The binder covers a patch of loops, strands and short helices on an RlpA-like double-psi beta-barrel protein from an Agaricomycetes fungus. This surface mixes charged side chains with alanines, glycines and exposed backbone.

Target sequence: MVALTRFAALVSVFTVGSALATPASVVRRSYSGEGTLYEPGAGACGFNNHASDLVVAVSYDMFGAGNNPTNNPICGKEVTVSFQGKSVTAKVMDRCAACNVDDLDLSPGAFQQLADPSLERIAITWDFA

Starting binder, an 83-residue minibinder: GRLSLEEQRALLEEVEAEIARSGGERSDWRAVAERVAERVRDPERRARVRRRLDAALDEAERMPYYGAFDPRIVRMIVQVVAR

Backbone model:
């Protein structure tokens, strides 16, 4: 049996340009700001966190506007925070009204993995995990 | 200056107590925040603290999910002053 009917005319369109509107790779940039100690507790994401938890608060701008902050999709997202060759992964659980855009408030548990808590304020880089 | 973690904890207790004594109305938040902001000695930092508190309280007062004795409001006030 000869199956000759399967040769669809193959339109090879190599030159239609597609310039490639292929999206460029999404480039994730590290954020740079200050990491500071804060006392966790009842946070914007609707949980009550403790000093030993690995949690952070992000700026209001980074958190984003919304009606009910407990529904914000940033809640529970992991961030990796770095200081002088050390790093820690922590969860976004709150927002910080006094933070500049790229600053983080760090729980004592997260902060102590990066630096002596007596520094209280460190220059960090961070990104979403 | 910035408050240490120990100073933040002490201020948290004080702000919580002041809100509890204020009669339990959300409109009392601004009076409490102002009393705490007045403790900031540097006039330039104090002005920034007042602006940050005003903006955050403007949002919070519109949101029905905050209670009058909301610990998230207490902590927001302290965090703005501490920084």
């Amino acid at each position: 049996m000869v199956a000759l009917t399967r040769f669809a005319a193959l339109v090879s369109v190599f030159t239609v340009g597609s310039a490639l509107a292929t999206p460029a790779s999404v480039v994730r940039r590290s954020y740079s700001g200050e990491g500071t100690l804060y006392e966790p507790g009842a946070g914007a994401c609707g949980f009550n966190n403790h000093a030993s938890d690995l949690v952070v608060a992000v700026s209001y701008d980074m958190f984003g506007a919304g009606n009910n902050p407990t529904n914000n999709p940033i809640c529970g997202k992991e961030v990796t925070v770095s200081f002088q060759g050390k790093s820690v992964t922590a969860k976004v659980m709150d927002r910080c009204a006094a933070c500049n855009v790229d600053d983080l408030d760090l729980s004592p548990g997260a902060f102590q993995q990066l630096a002596d808590p007596s520094l209280e304020r460190i220059a960090i880089t961070w990104d979403f995990a | 200056g910035r408050l240490s973690l120990e100073e933040q904890r002490a201020l948290l207790e004080e702000v919580e107590a002041e809100i509890a004594r204020s009669g339990g109305e959300r409109s009392d938040w601004r009076a409490v925040a102002e009393r705490v902001a007045e403790r900031v000695r540097d006039p330039e930092r104090r002005a920034r603290v007042r602006r940050r508190l005003d903006a955050a309280l403007d949002e919070a007062e519109r949101m029905p999910y905050y209670g009058a004795f909301d610990p998230r409001i207490v902590r927001m006030i302290v965090q703005v002053v501490a920084r």

The binder's helix 1 lies along target Leu37 to Glu39, helix 3 near target Tyr60, Arg95 and Ala98, and helix 4 against target Ala42 and Ala97. All structures and binding effects here are computed, not measured. Each design mutates the reference, the best binder up to that point, which changes only where stated.

## Design 1: Q79A/R83Q

The binder's Gln79, in helix 4, only grazes the target, while its terminal Arg83 forms salt bridges with target Asp103 and Asp105 and a hydrogen bond with Thr36. Together the mutations are predicted to impair binding severely. No reliable bound arrangement emerges. Losing the salt bridges is a plausible cause, but neither mutation is tested alone.

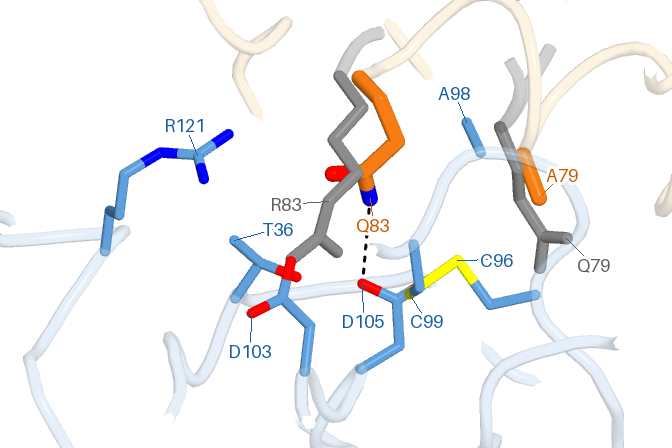
Q79A/R83Q near target Thr36, Asp103 and Asp105, with old side chains gray, new ones orange and target residues blue. These views use one predicted model apiece and draw its polar contacts as dashes; a bond that most other predictions lack is treated as absent in the text.

## Design 2: E59Q

Glu59, in the binder's helix 3, makes a salt bridge with target Arg95. With glutamine, the modelled interaction gets weaker. Gln59 hydrogen-bonds to Arg95 and touches target Tyr60, but a neutral amide probably cannot replace the attraction between opposite charges.

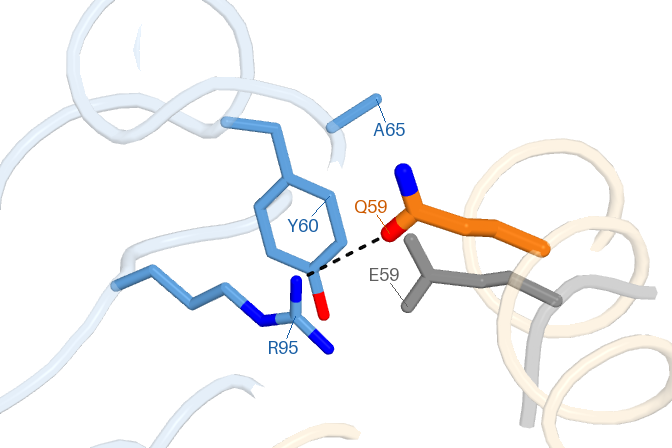
E59Q with target Tyr60 and Arg95.

## Design 3: V80A

The binder's Val80, in helix 4, rests against target Ala97 and Ala98. This design is a poorer predicted binder. Ala80 only brushes Ala98, and binder Met76 also loses Ala97, suggesting that a small hydrophobic cluster has loosened.

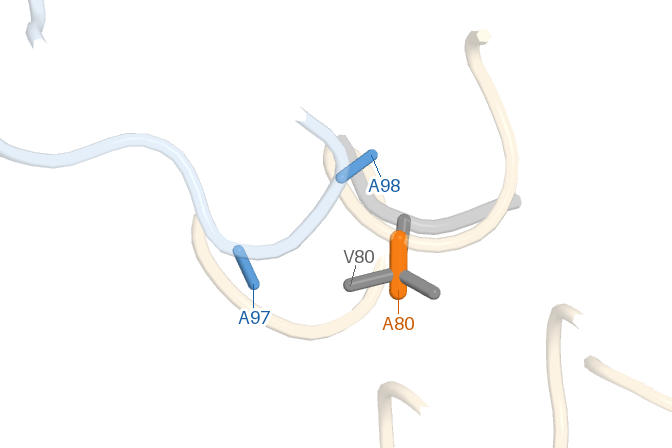
V80A with target Ala97 and Ala98.

## Design 4: Q8L

In the binder's helix 1, Gln8 hydrogen-bonds to the backbone of target Leu37. Leucine is predicted to be very harmful. The binder has no dependable placement, perhaps because a hydrocarbon side chain leaves that backbone group without a partner.

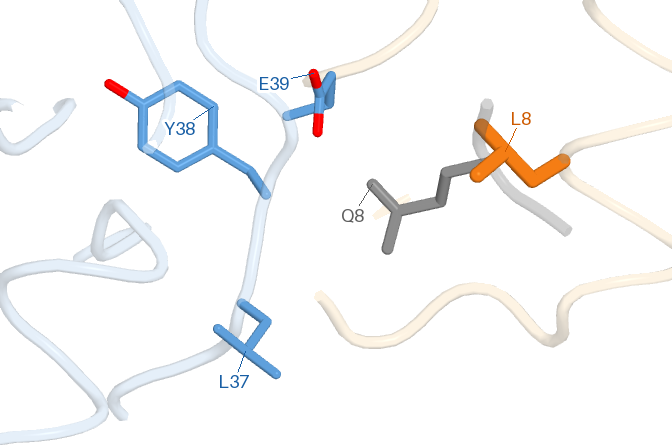
Q8L laid onto the earlier pose, by target Leu37, Tyr38 and Glu39.

## Design 5: M63D/Y65H

In the binder loop after helix 3, Met63 touches target Asn67, while Tyr65 hydrogen-bonds to that residue's backbone and lies against Asn67 to Pro69. The pair is predicted to improve binding, and both mutations enter the reference. Asp63 sits lightly near target Asn68 and Pro69, and His65 contacts Asn68. Smaller, polar residues may suit this asparagine-rich loop, though the credit cannot be divided.

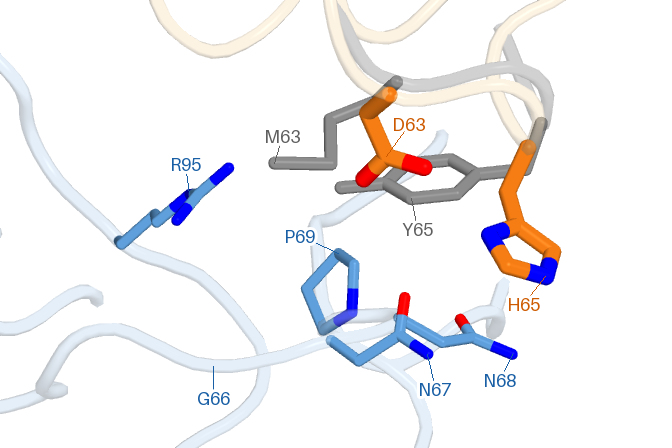
M63D/Y65H with target Asn67, Asn68 and Pro69.

## Design 6: R72K

Arg72, in the binder's helix 4, lies over target Ala42 and Gly43. Lysine is predicted to diminish binding. It keeps the same charge and neighbors, so the local contacts offer no clear explanation.

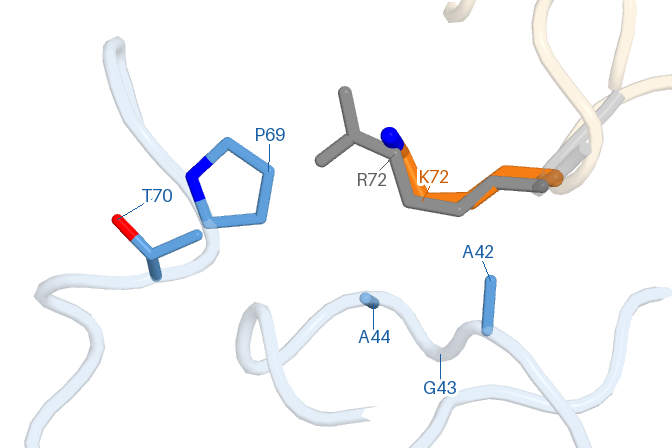
R72K with target Ala42 and Gly43.

## Design 7: Y66R

The binder's loop residue Tyr66 hydrogen-bonds to target Arg95. With arginine here, the modelled interaction gets much weaker. The complex has no trustworthy geometry, possibly because a positive charge now faces another.

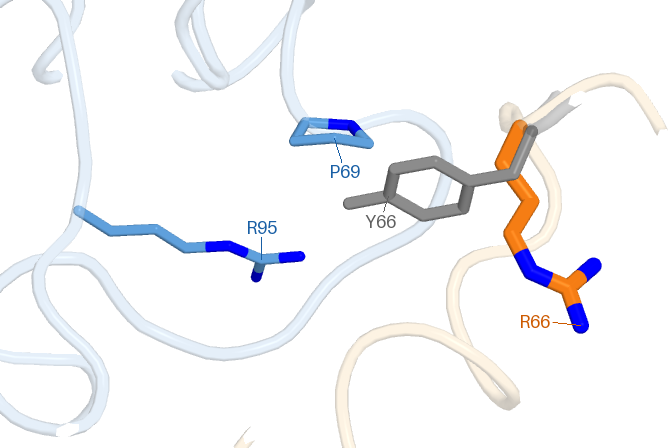
Y66R laid onto the earlier pose, by target Pro69 and Arg95.

## Design 8: R75E

From helix 4, binder Arg75 lies along target Pro40 to Ala42 and hydrogen-bonds to the backbone of Glu39 and Pro40. Reversing its charge is predicted to be harmful. Glu75 still touches target Gly41 and Ala42, but the hydrogen bonds are gone, probably because a carboxylate cannot donate to backbone carbonyls.

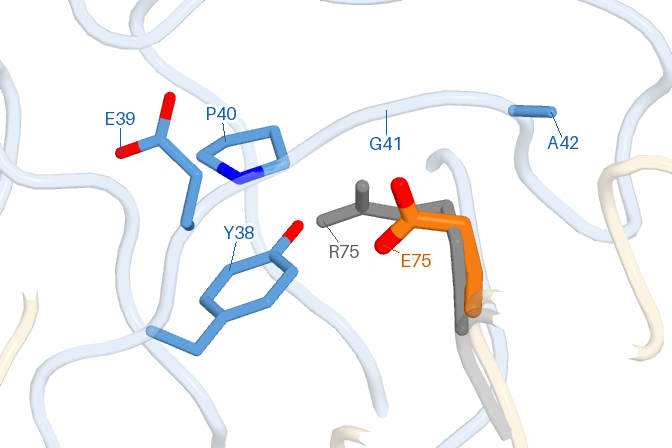
R75E with target Glu39 through Ala42.

## Design 9: A56L

Ala56, in the binder's helix 3, sits against target Tyr60. The leucine version is a poorer predicted binder. Leu56 still meets Tyr60, but binder Arg52 loses its contacts with target Ala98, Cys99 and Asn100. The extra bulk may nudge the helix away.

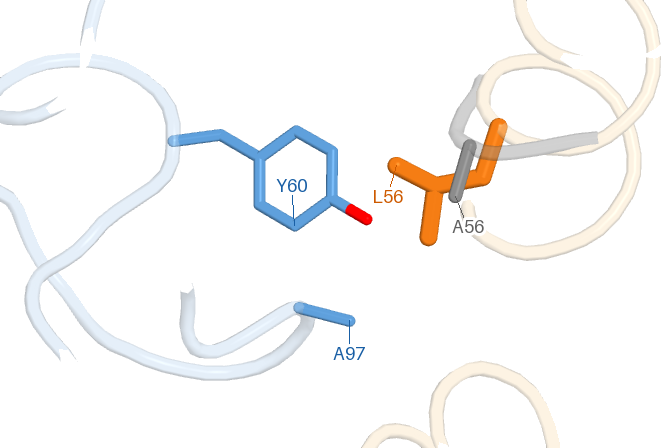
A56L with target Tyr60 and Ala97.

## Design 10: E59K

Lysine replaces binder Glu59, the salt-bridge partner of target Arg95. The change is predicted to diminish binding sharply. Lys59 touches target Tyr60, binder Ala56 loses that ring, and binder Asp63 pairs with Arg95 instead. With E59Q, this suggests that removing the negative charge is costly and reversing it more so.

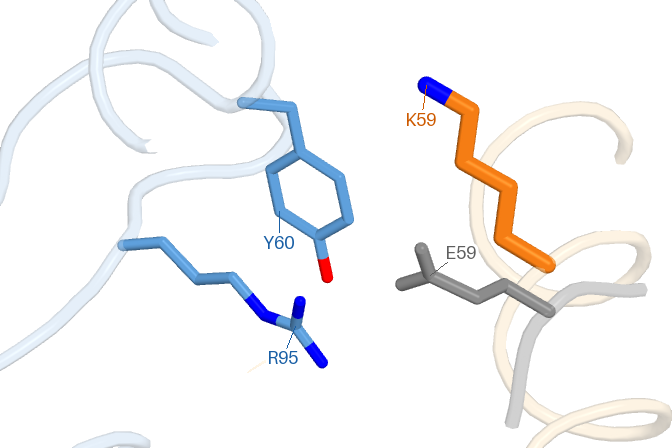
E59K with target Tyr60 and Arg95.

## Design 11: R52M/Q79V

Binder Arg52, in helix 3, touches target Ala98 and hydrogen-bonds to Asn100 and the backbone of Ala97 and Cys99. Binder Gln79 skims target Asp94 and its surroundings. This combination is a far poorer predicted binder. It finds no convincing position on the target. Both mutations remove polar groups, and either could be responsible.

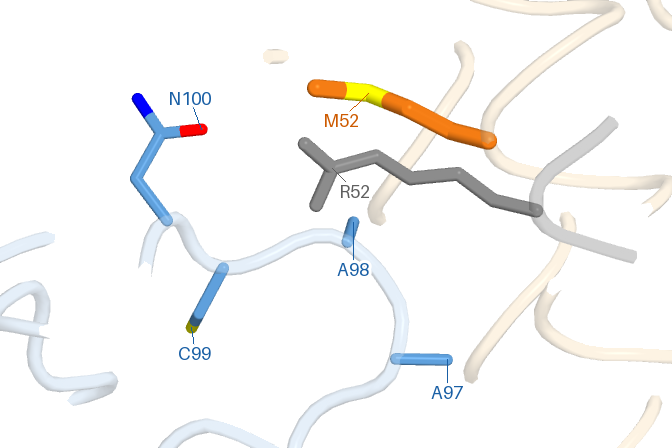
R52M, from R52M/Q79V, with target Ala97 through Asn100.

## Design 12: L5P

Leu5, in the binder's helix 1, nestles against target Tyr38, Glu39 and Pro108. Proline is predicted to impair binding greatly. Pro5 makes no lasting contact, and binder Gln8 and Arg9 lose their holds on target Leu37 and Glu39. Proline probably both removes a hydrophobic anchor and distorts the helix.

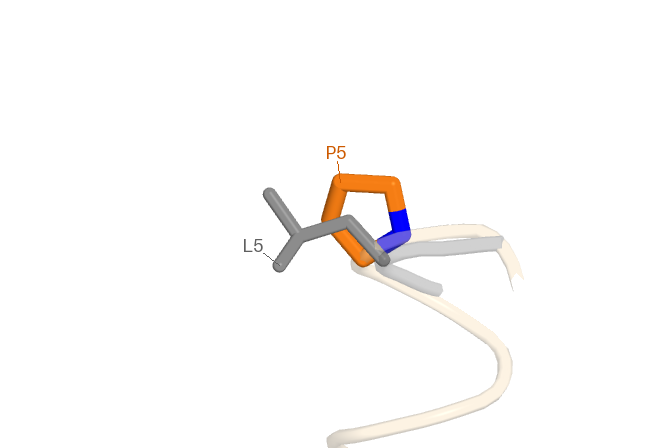
L5P, with the old binder laid onto the new pose and no target residue close enough to draw.

## Design 13: R52I

Isoleucine replaces binder Arg52, which contacts target Ala97 to Asn100, largely through hydrogen bonds. It is predicted to boost binding and joins the reference. Ile52 leans on target Ala97 and Ala98, whose methyl groups likely suit a compact hydrophobic partner. Arginine's hydrogen bonds are thus dispensable, so their loss alone is unlikely to explain design 11.

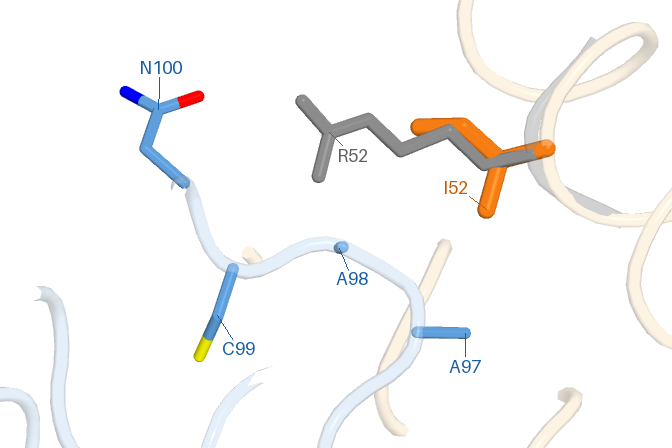
R52I with target Ala97 through Asn100.

## Design 14: D63M

Binder Asp63 now touches target Asn67 and hydrogen-bonds to the backbone of Asn68. Restoring methionine is predicted to be highly harmful. The binding mode becomes uncertain. The starting binder accommodates Met63, so aspartate's polar contact may matter especially once Tyr65 and Arg52 are replaced.

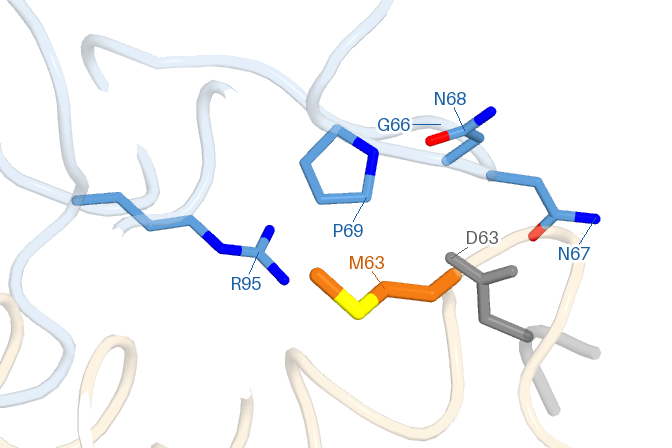
D63M laid onto the earlier pose, by target Asn67, Asn68 and Pro69.

## Design 15: L5M/R62Y

Binder Leu5 contacts target Leu37 to Glu39 and Pro108, whereas Arg62, in helix 3, has no regular target partner. With both changed, the modelled interaction gets far weaker. No well-defined complex results. Methionine may fit less snugly than leucine, but the tyrosine could also be at fault.

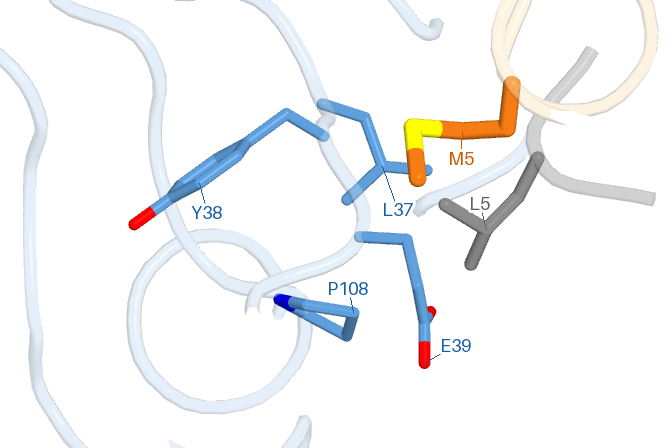
L5M, from L5M/R62Y, laid onto the earlier pose by target Tyr38, Glu39 and Pro108.

## Design 16: L12I

Leu12, in the binder's helix 1, only just reaches target Glu39. Isoleucine is predicted to be helpful and is carried forward. Ile12 sits more fully against Glu39, perhaps because its branching better fits that side chain's hydrocarbon stem. Some contacts lapse elsewhere, including binder Met76 with target Ala97.

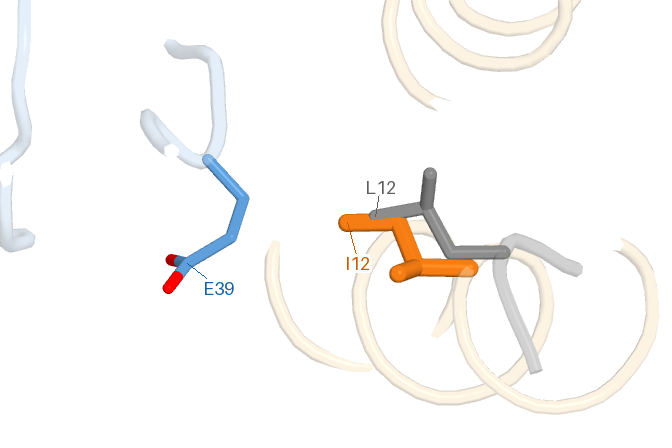
L12I with target Glu39.

## Design 17: R2M

Near the binder's N-terminus, Arg2 touches target Thr36 and hydrogen-bonds to the Leu37 backbone, close to the like-charged Arg121. Methionine gives a much poorer predicted binder. Its placement on the target is unresolved, suggesting that the hydrogen bond outweighs any repulsion.

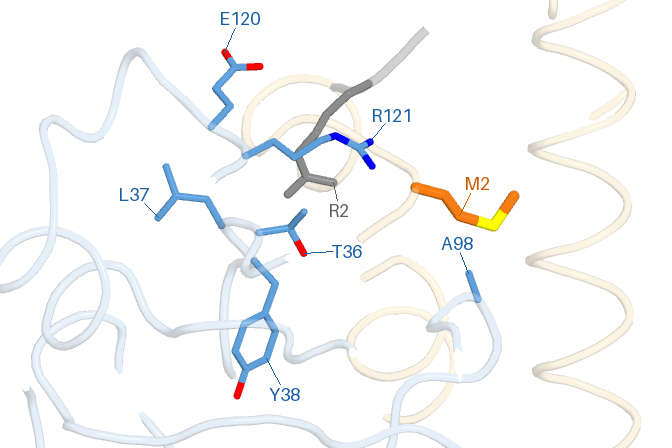
R2M laid onto the earlier pose, by target Thr36, Leu37 and Arg121.

## Design 18: V80A

In the current reference, binder Val80 contacts only target Ala98. Alanine is predicted to be harmless, leaving binding about level, and the reference keeps valine. Ala80 again just grazes Ala98. Unlike in design 3, binder Ile52 now covers target Ala97 and Ala98, which may make valine less important.

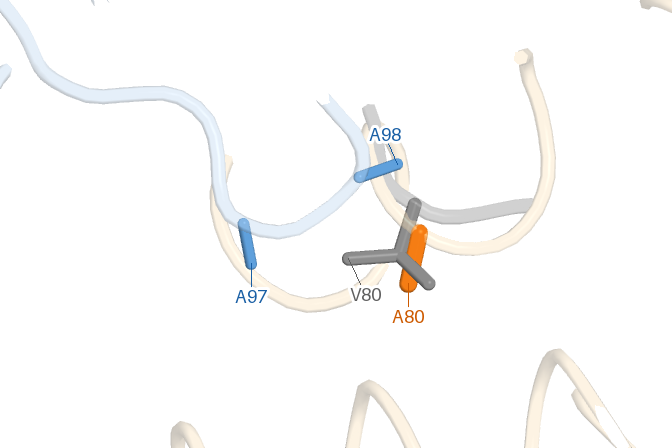
V80A with target Ala97 and Ala98.

## Design 19: R2P

Proline replaces binder Arg2, which contacts target Thr36 and the Leu37 backbone. It is predicted to impair binding heavily. Pro2 has no stable target contact, and binder helix 3 loses contacts with target Tyr60, Arg95 and Ala97. Like methionine, proline offers no side-chain hydrogen bond, which may leave this end unanchored.

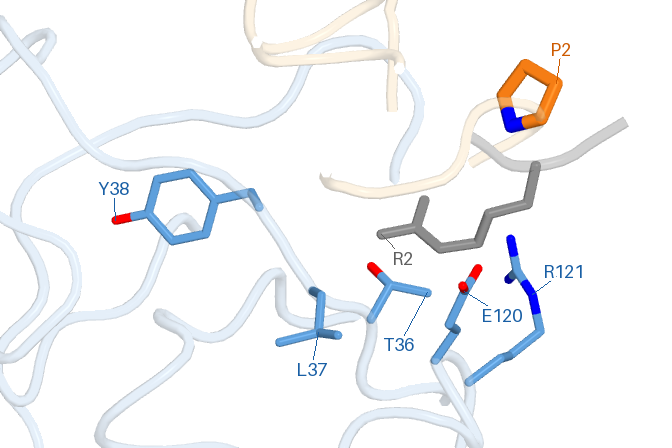
R2P with target Thr36, Leu37 and Arg121.

## The resulting binder

The best overall is design 16, carrying L12I/R52I/M63D/Y65H. It is a far better predicted binder than the start, with a confidently modelled interface.

Final sequence: GRLSLEEQRALIEEVEAEIARSGGERSDWRAVAERVAERVRDPERRARVRRILDAALDEAERDPHYGAFDPRIVRMIVQVVAR

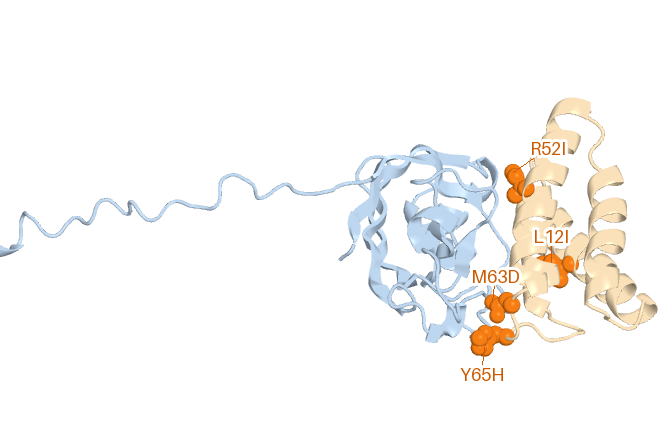
The final complex, with the target pale blue, the binder pale orange and side chains that differ from the start as orange spheres.

## What this target wants

Along target Thr36 to Glu39, the predictions favor hydrogen-bond donors for the backbone, binder Arg2 and Gln8, beside hydrophobic Leu5 and Ile12. Around target Arg95, they favor a negative charge at binder position 59 and a neutral hydrogen-bonding partner, Tyr66.

Target Ala97 and Ala98 appear to suit a branched hydrophobic residue at binder position 52, after which Val80 matters less. Target Tyr60 suits a small residue at 56, and the Asn67 loop suits binder Asp63 with His65. Arginine is preferred at binder positions 72 and 75, although Arg75 has no steady contact in the final model. Binder Arg83 pairs with target Asp103 and Asp105 and looks worth keeping, though it is never changed alone.

The predictions argue against positive charges facing target Arg95, an acid at binder position 75, leucine's bulk at 56, proline at 2 or 5, and nonpolar replacements at 2, 8 or, in the improved binder, 63.